Q: What chemical problem does this site pose for a binder?

A: The target, an amidohydrolase-related domain-containing protein from Hypsizygus marmoreus, presents acidic side chains right beside greasy ones, across helices and neighbouring loops. A binder has to cover the hydrocarbon without stranding the charges. All structures and outcomes here are computed, with binding effects estimated from modelled interfaces rather than measured.

Q: These are the starting sequences.

Target: MSVKVCGYLVNEEAVLQHGIQMGLGTDGDMYTRSDTMCDSFIDIMGRAGLLGHARWVGVMVKGELRRCIALGNNDPYDYLPMPSREKIDQLKKVLHIEKEPRWYIYA

Nanobody (VHH): QVQLQESGGGLVEAGGSLRLSCLGSGLISGLRLLGWFRQAPGKEREFVASIFIKTGPPNYADSVKGRFTISRDNAKNTVYLQMSSLKPEDTAVYYCAGINRRLEMVWGQGTQVTVSS

How do the rounds work?

A: Each makes one mutation in the nanobody and compares it with the running best, initially this starting design. Numbering is sequential along each chain, not by an antibody scheme.

Q: Can I order R32V without worrying about losing binding?

A: No, predicted binding drops sharply. In CDR1, Arg32 forms salt bridges with the target's Asp35 and Asp39 and lies against Asp35, Cys38 and Ile42. Valine touches Asp39 and Ile42 but cannot pair with a charge. The pose shifts, and the binder's Lys54 also loses its bridge to Asp35.

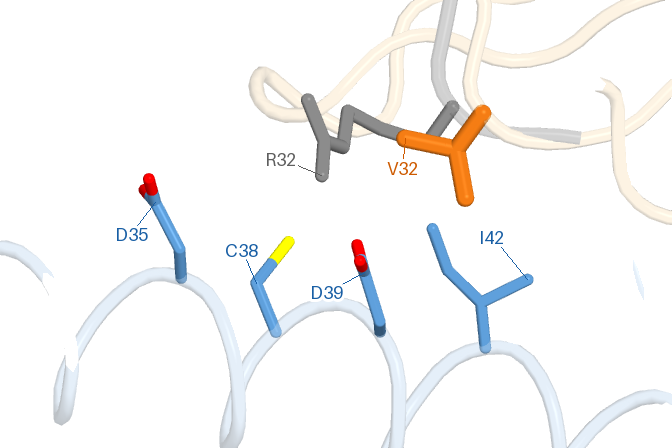
R32V near the target's Asp35, Cys38, Asp39 and Ile42, with the old side chain gray, the new one orange and target residues blue. Each close-up shows one of several predicted models, with close polar atoms joined by dashes; the text goes by what most predictions agree on, which may be fewer bonds.

Q: Would I99V help or hurt the interaction with the target?

A: It is predicted to help. Ile99, in CDR3, rests on the target's Ile42. Valine keeps that contact and adds Leu51, perhaps because one carbon fewer lets the hydrophobic surfaces settle together. This becomes the running best.

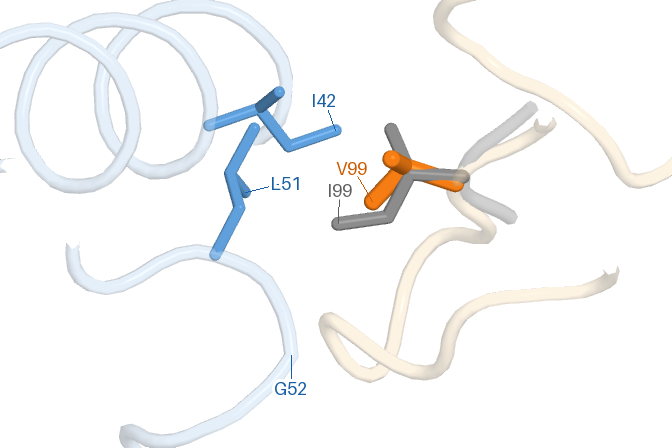
I99V with the target's Ile42, Leu51 and Gly52.

Q: Is G56H harmful or helpful to the complex?

A: Harmful, by prediction. The binder's Gly56, in CDR2, only grazes the target's Gly23 and Leu24. Histidine hydrogen-bonds to both backbones and leans on Leu24, but the binder's Thr55 loses its own contact there. The added bulk may displace its neighbour.

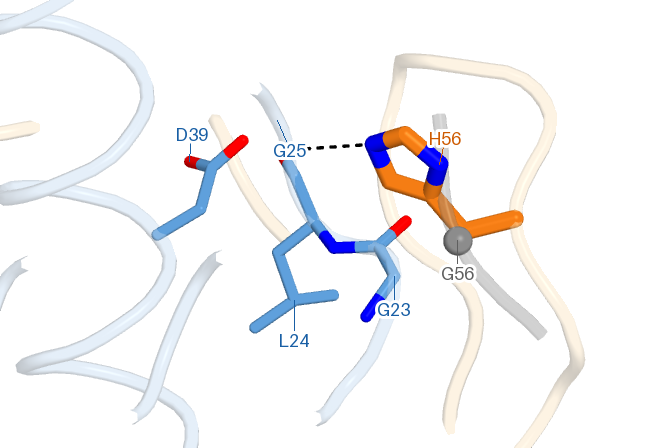
G56H beside the target's Gly23, Leu24, Gly25 and Asp39.

Q: Is N100D expected to be affinity-enhancing or affinity-reducing?

A: Expected to be neither. Either side chain at this CDR3 position merely brushes the target's Ile42, so the new charge probably has little to act on. The binder's Leu103 loses contact with the target's Trp56 at no evident cost. The running best keeps Asn100.

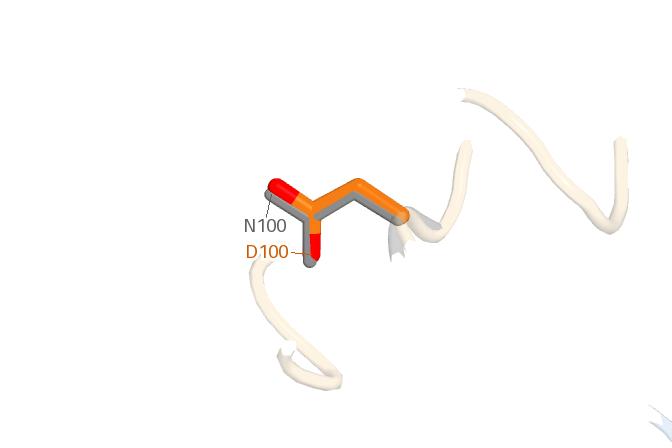
N100D, with no target residue near enough to draw.

Q: Does F52L count as a gain, a loss or neutral for binding?

A: A large predicted loss. The binder's Phe52, in CDR2, spans the target's Leu24, Asp39, Ile42 and Asp43. Leucine retains the first three but misses Asp43, suggesting that hydrophobicity alone cannot replace the broad ring.

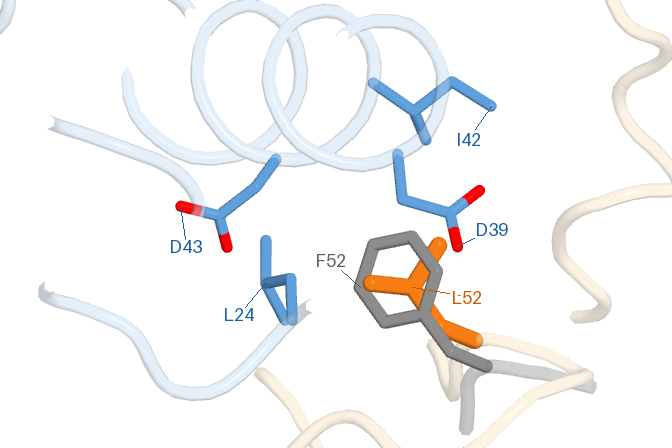
F52L among the target's Leu24, Asp39, Ile42 and Asp43.

Q: Can I order L33F without risking binding?

A: No, binding is expected to fall steeply. Leu33, in CDR1, sits on the target's Ile42, and phenylalanine reaches Leu51 too. However, neighbouring Arg32 stops packing against the target's Asp35 and Cys38. Despite new polar contacts elsewhere, the ring may be too large for this spot.

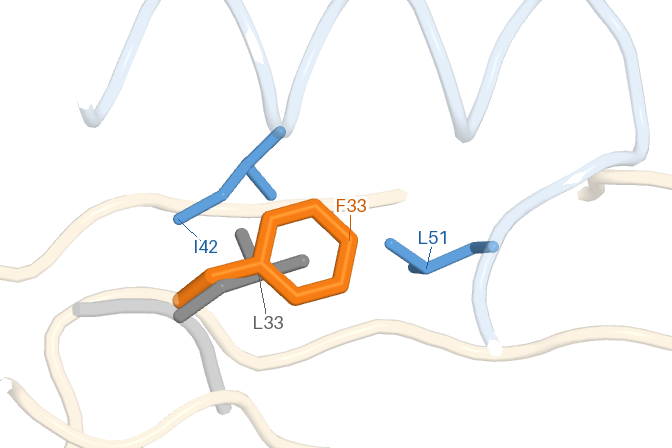
L33F next to the target's Ile42 and Leu51.

Q: Would L33S help or hurt?

A: It hurts badly in the prediction. Serine still touches the target's Ile42, but offers much less hydrocarbon than leucine. The binder's Lys54 loses its bridge to Asp35, and its Arg101 lets go of Ser34 and Cys38. With larger and smaller replacements both faring poorly, leucine's size seems to matter.

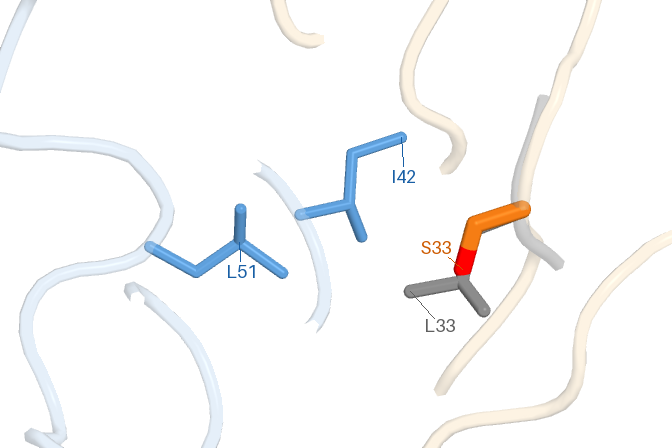
L33S with the target's Ile42 and Leu51.

Q: Is L34I harmful or helpful?

A: Roughly neutral, as modelled. Neither leucine nor isoleucine at this CDR1 position makes lasting contact with the target, which probably explains the tolerance. Leu34 stays.

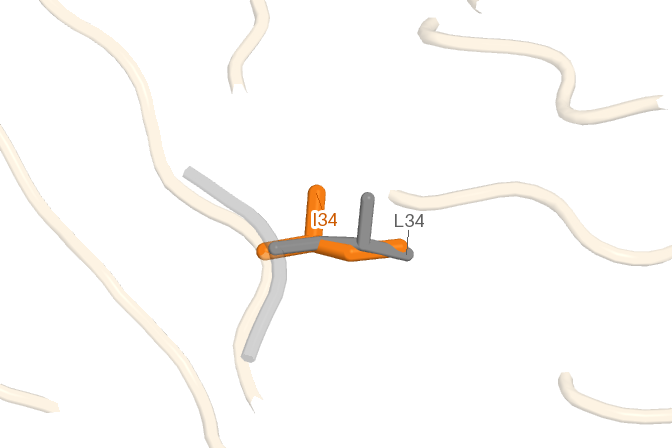
L34I, with no target residue within drawing range.

Q: Should R32F enhance or reduce affinity?

A: It is expected to reduce it greatly. The variant has no reliable modelled pose, so its contacts are unknown. An uncharged ring cannot reproduce arginine's salt bridges to the target's Asp35 and Asp39, which is a plausible cause.

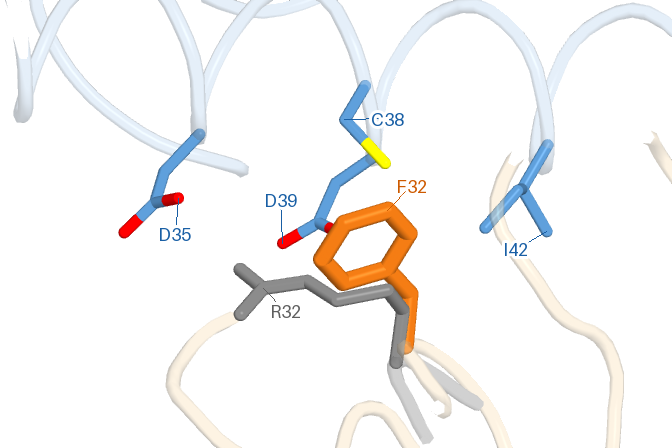
R32F laid onto the earlier design's pose, near the target's Asp35, Cys38, Asp39 and Ile42.

Q: How would you label G56F: gain, loss or neutral?

A: A predicted loss. Phenylalanine lies against the target's Gly23 and Leu24, which glycine hardly reaches, while the binder's Leu103 slips off the target's Trp56. These contacts don't clearly explain the decline. Since histidine also does worse, the loop may need glycine's small size or backbone freedom.

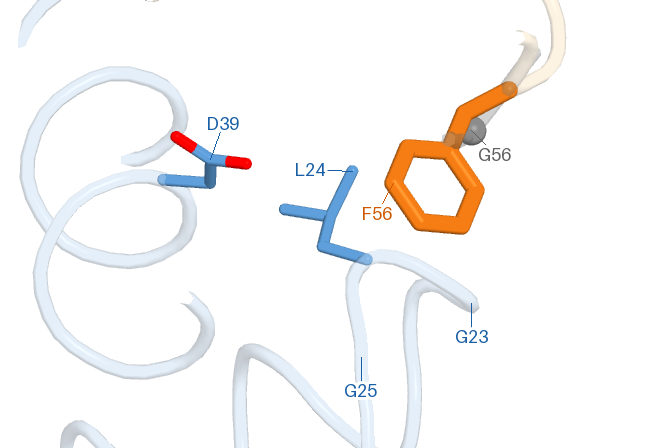
G56F beside the target's Gly23, Leu24, Gly25 and Asp39.

Q: Is F52Q safe to order, as far as binding goes?

A: No, predicted binding is far weaker. Glutamine hydrogen-bonds to the backbone of the target's Asp39 but gives up all the ring's packing. The binder's Lys54 and Thr55 also lose Asp35 and Leu24, respectively. One polar contact appears a poor trade for that coverage.

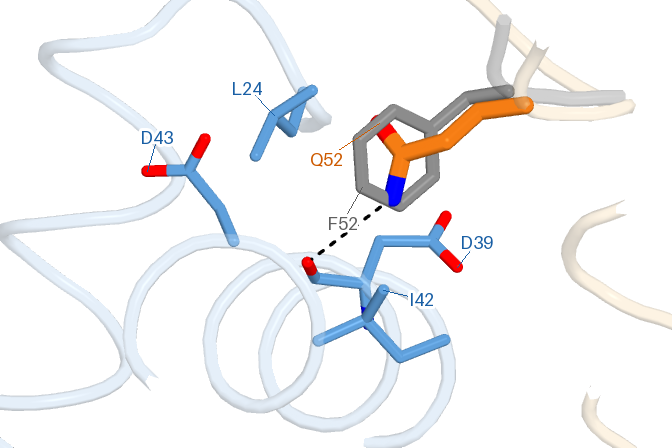
F52Q among the target's Leu24, Asp39, Ile42 and Asp43.

Q: Would V99L help or hurt the interaction?

A: It is predicted to hurt. Leucine keeps the target's Ile42 but loses Leu51, as does the binder's Met105. Valine now outperforms both larger aliphatic residues, which points to a tight space.

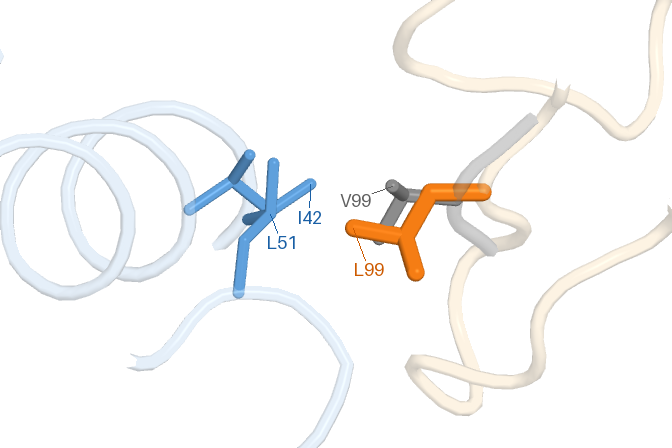
V99L with the target's Ile42 and Leu51.

Q: Is R32M harmful or helpful to the complex?

A: Very harmful, by prediction, and the binder's placement is too uncertain to assign contacts. Methionine is long and flexible like arginine, but neutral. All three uncharged replacements do far worse, suggesting that the target's Asp35 and Asp39 want a positive partner here.

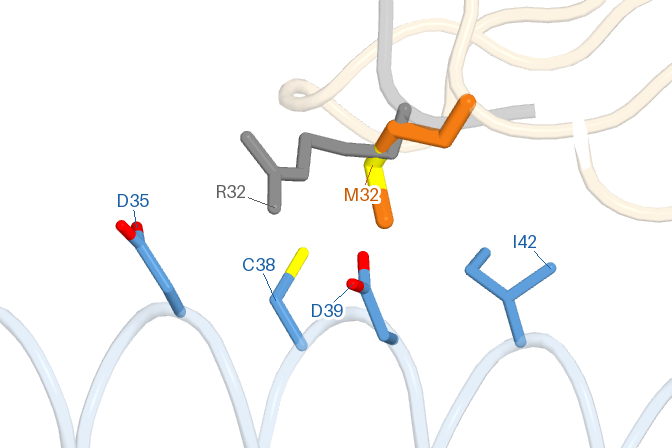
R32M with the target's Asp35, Cys38, Asp39 and Ile42.

Q: Is F52V expected to raise or lower affinity?

A: It is expected to lower it substantially. Valine touches the target's Leu24 and Asp39 but falls short of Ile42 and Asp43. Like leucine and glutamine, it apparently cannot span the surface that phenylalanine covers.

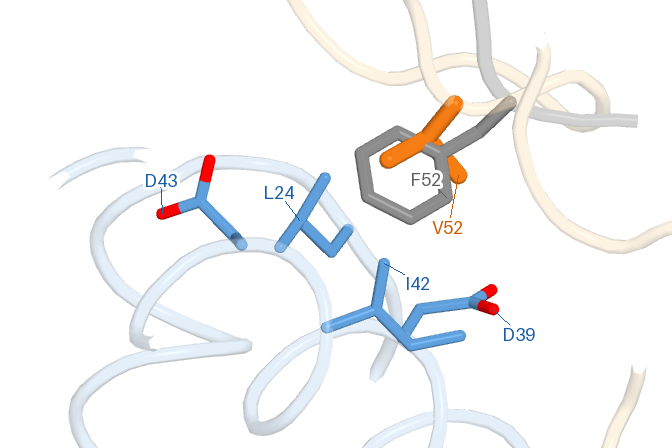
F52V among the target's Leu24, Asp39, Ile42 and Asp43.

Q: Is K54R a gain, a loss or neutral?

A: Neutral in the prediction. Lys54, in CDR2, forms a salt bridge with the target's Asp35. Arginine bridges to Asp39 instead, rests against Asp35, and hydrogen-bonds to Thr36 and the Leu24 backbone. The extra contacts bring no clear benefit, perhaps because either residue supplies a positive charge. Lysine stays.

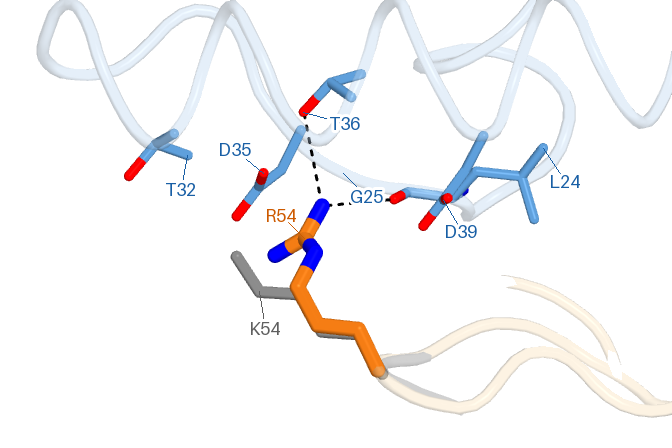
K54R near the target's Leu24, Asp35, Thr36 and Asp39.

Q: Can I order P57V without worrying about binding?

A: Yes, binding is predicted to improve. Pro57, in CDR2, just skims the target's Met22, whereas valine sits against Leu24. That hydrophobic contact, or a less constrained backbone, may outweigh Arg32's lost packing on the target's Asp35 and Arg101's lost hydrogen bond to its Ser34. Val57 joins Val99 in the running best.

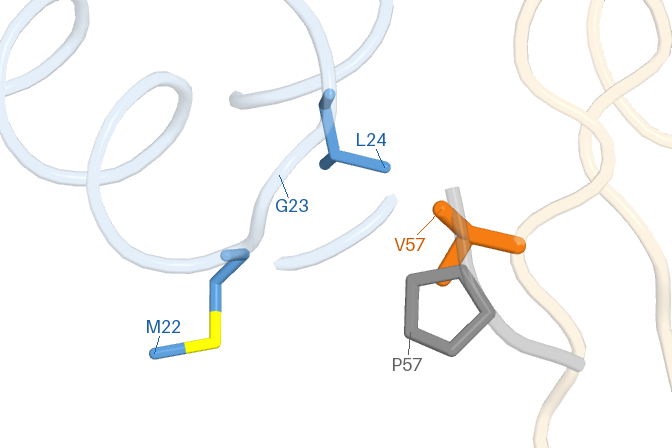
P57V beside the target's Met22, Gly23 and Leu24.

Q: Would L103N help or hurt?

A: It is predicted to help. In the running best, CDR3's Leu103 touches the target's Ile42, Met45 and Trp56. Asparagine instead nestles against Phe41, Met45 and Leu51 and hydrogen-bonds to the backbones of the target's Leu50, Gly52 and Ala54, with a further main-chain bond to Gly52. Its amide probably satisfies loop backbone groups that leucine cannot. The binder's Leu33 gains Leu51, while its Arg101 gives up a salt bridge to Asp35. The mutation is carried forward.

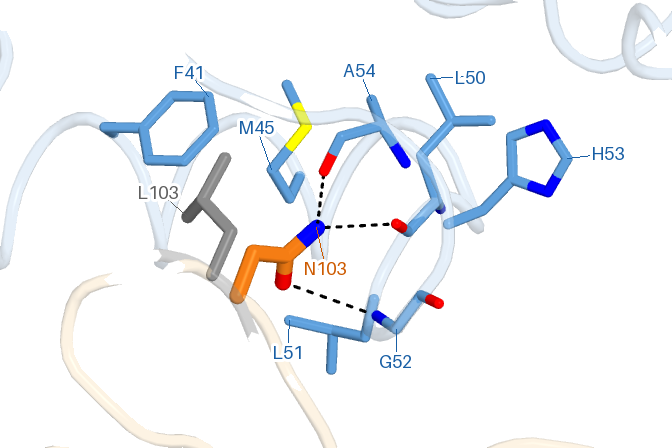
L103N with the target's Phe41, Met45, Leu50, Leu51, Gly52 and Ala54.

Q: Which design comes out best overall?

A: The one combining I99V, P57V and L103N. Its predicted binding is far better than the starting design's, and its interface is modelled with confidence.

Final design: QVQLQESGGGLVEAGGSLRLSCLGSGLISGLRLLGWFRQAPGKEREFVASIFIKTGVPNYADSVKGRFTISRDNAKNTVYLQMSSLKPEDTAVYYCAGVNRRNEMVWGQGTQVTVSS

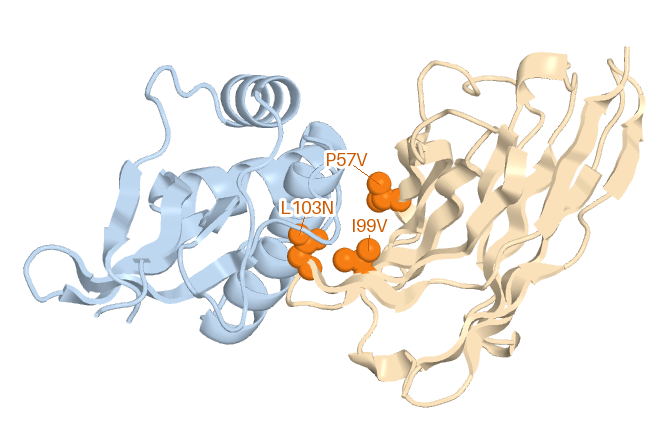
The whole final complex, with the target pale blue, the binder pale orange and the side chains that differ from the start as orange spheres.

Q: What does this target want from a binder?

A: The predictions favor positive charge facing the target's Asp35 and Asp39, with arginine at binder position 32 and lysine or arginine at 54. They favor closely fitted hydrophobic side chains alongside: the binder's Phe52 across Leu24 and Ile42, its Leu33 and Val99 on Ile42 and Leu51, and its Val57 on Leu24. At binder position 103, they favor asparagine's amide bonding to the target's loop backbone.

They argue against removing the charge at binder position 32, losing the ring at 52, resizing 33, enlarging 99 or putting a ring in place of glycine at 56. Positions 34 and 100 tolerate the similar-sized swaps tried. Extra contacts alone do not ensure better predicted binding, so each needs weighing against what its neighbours lose.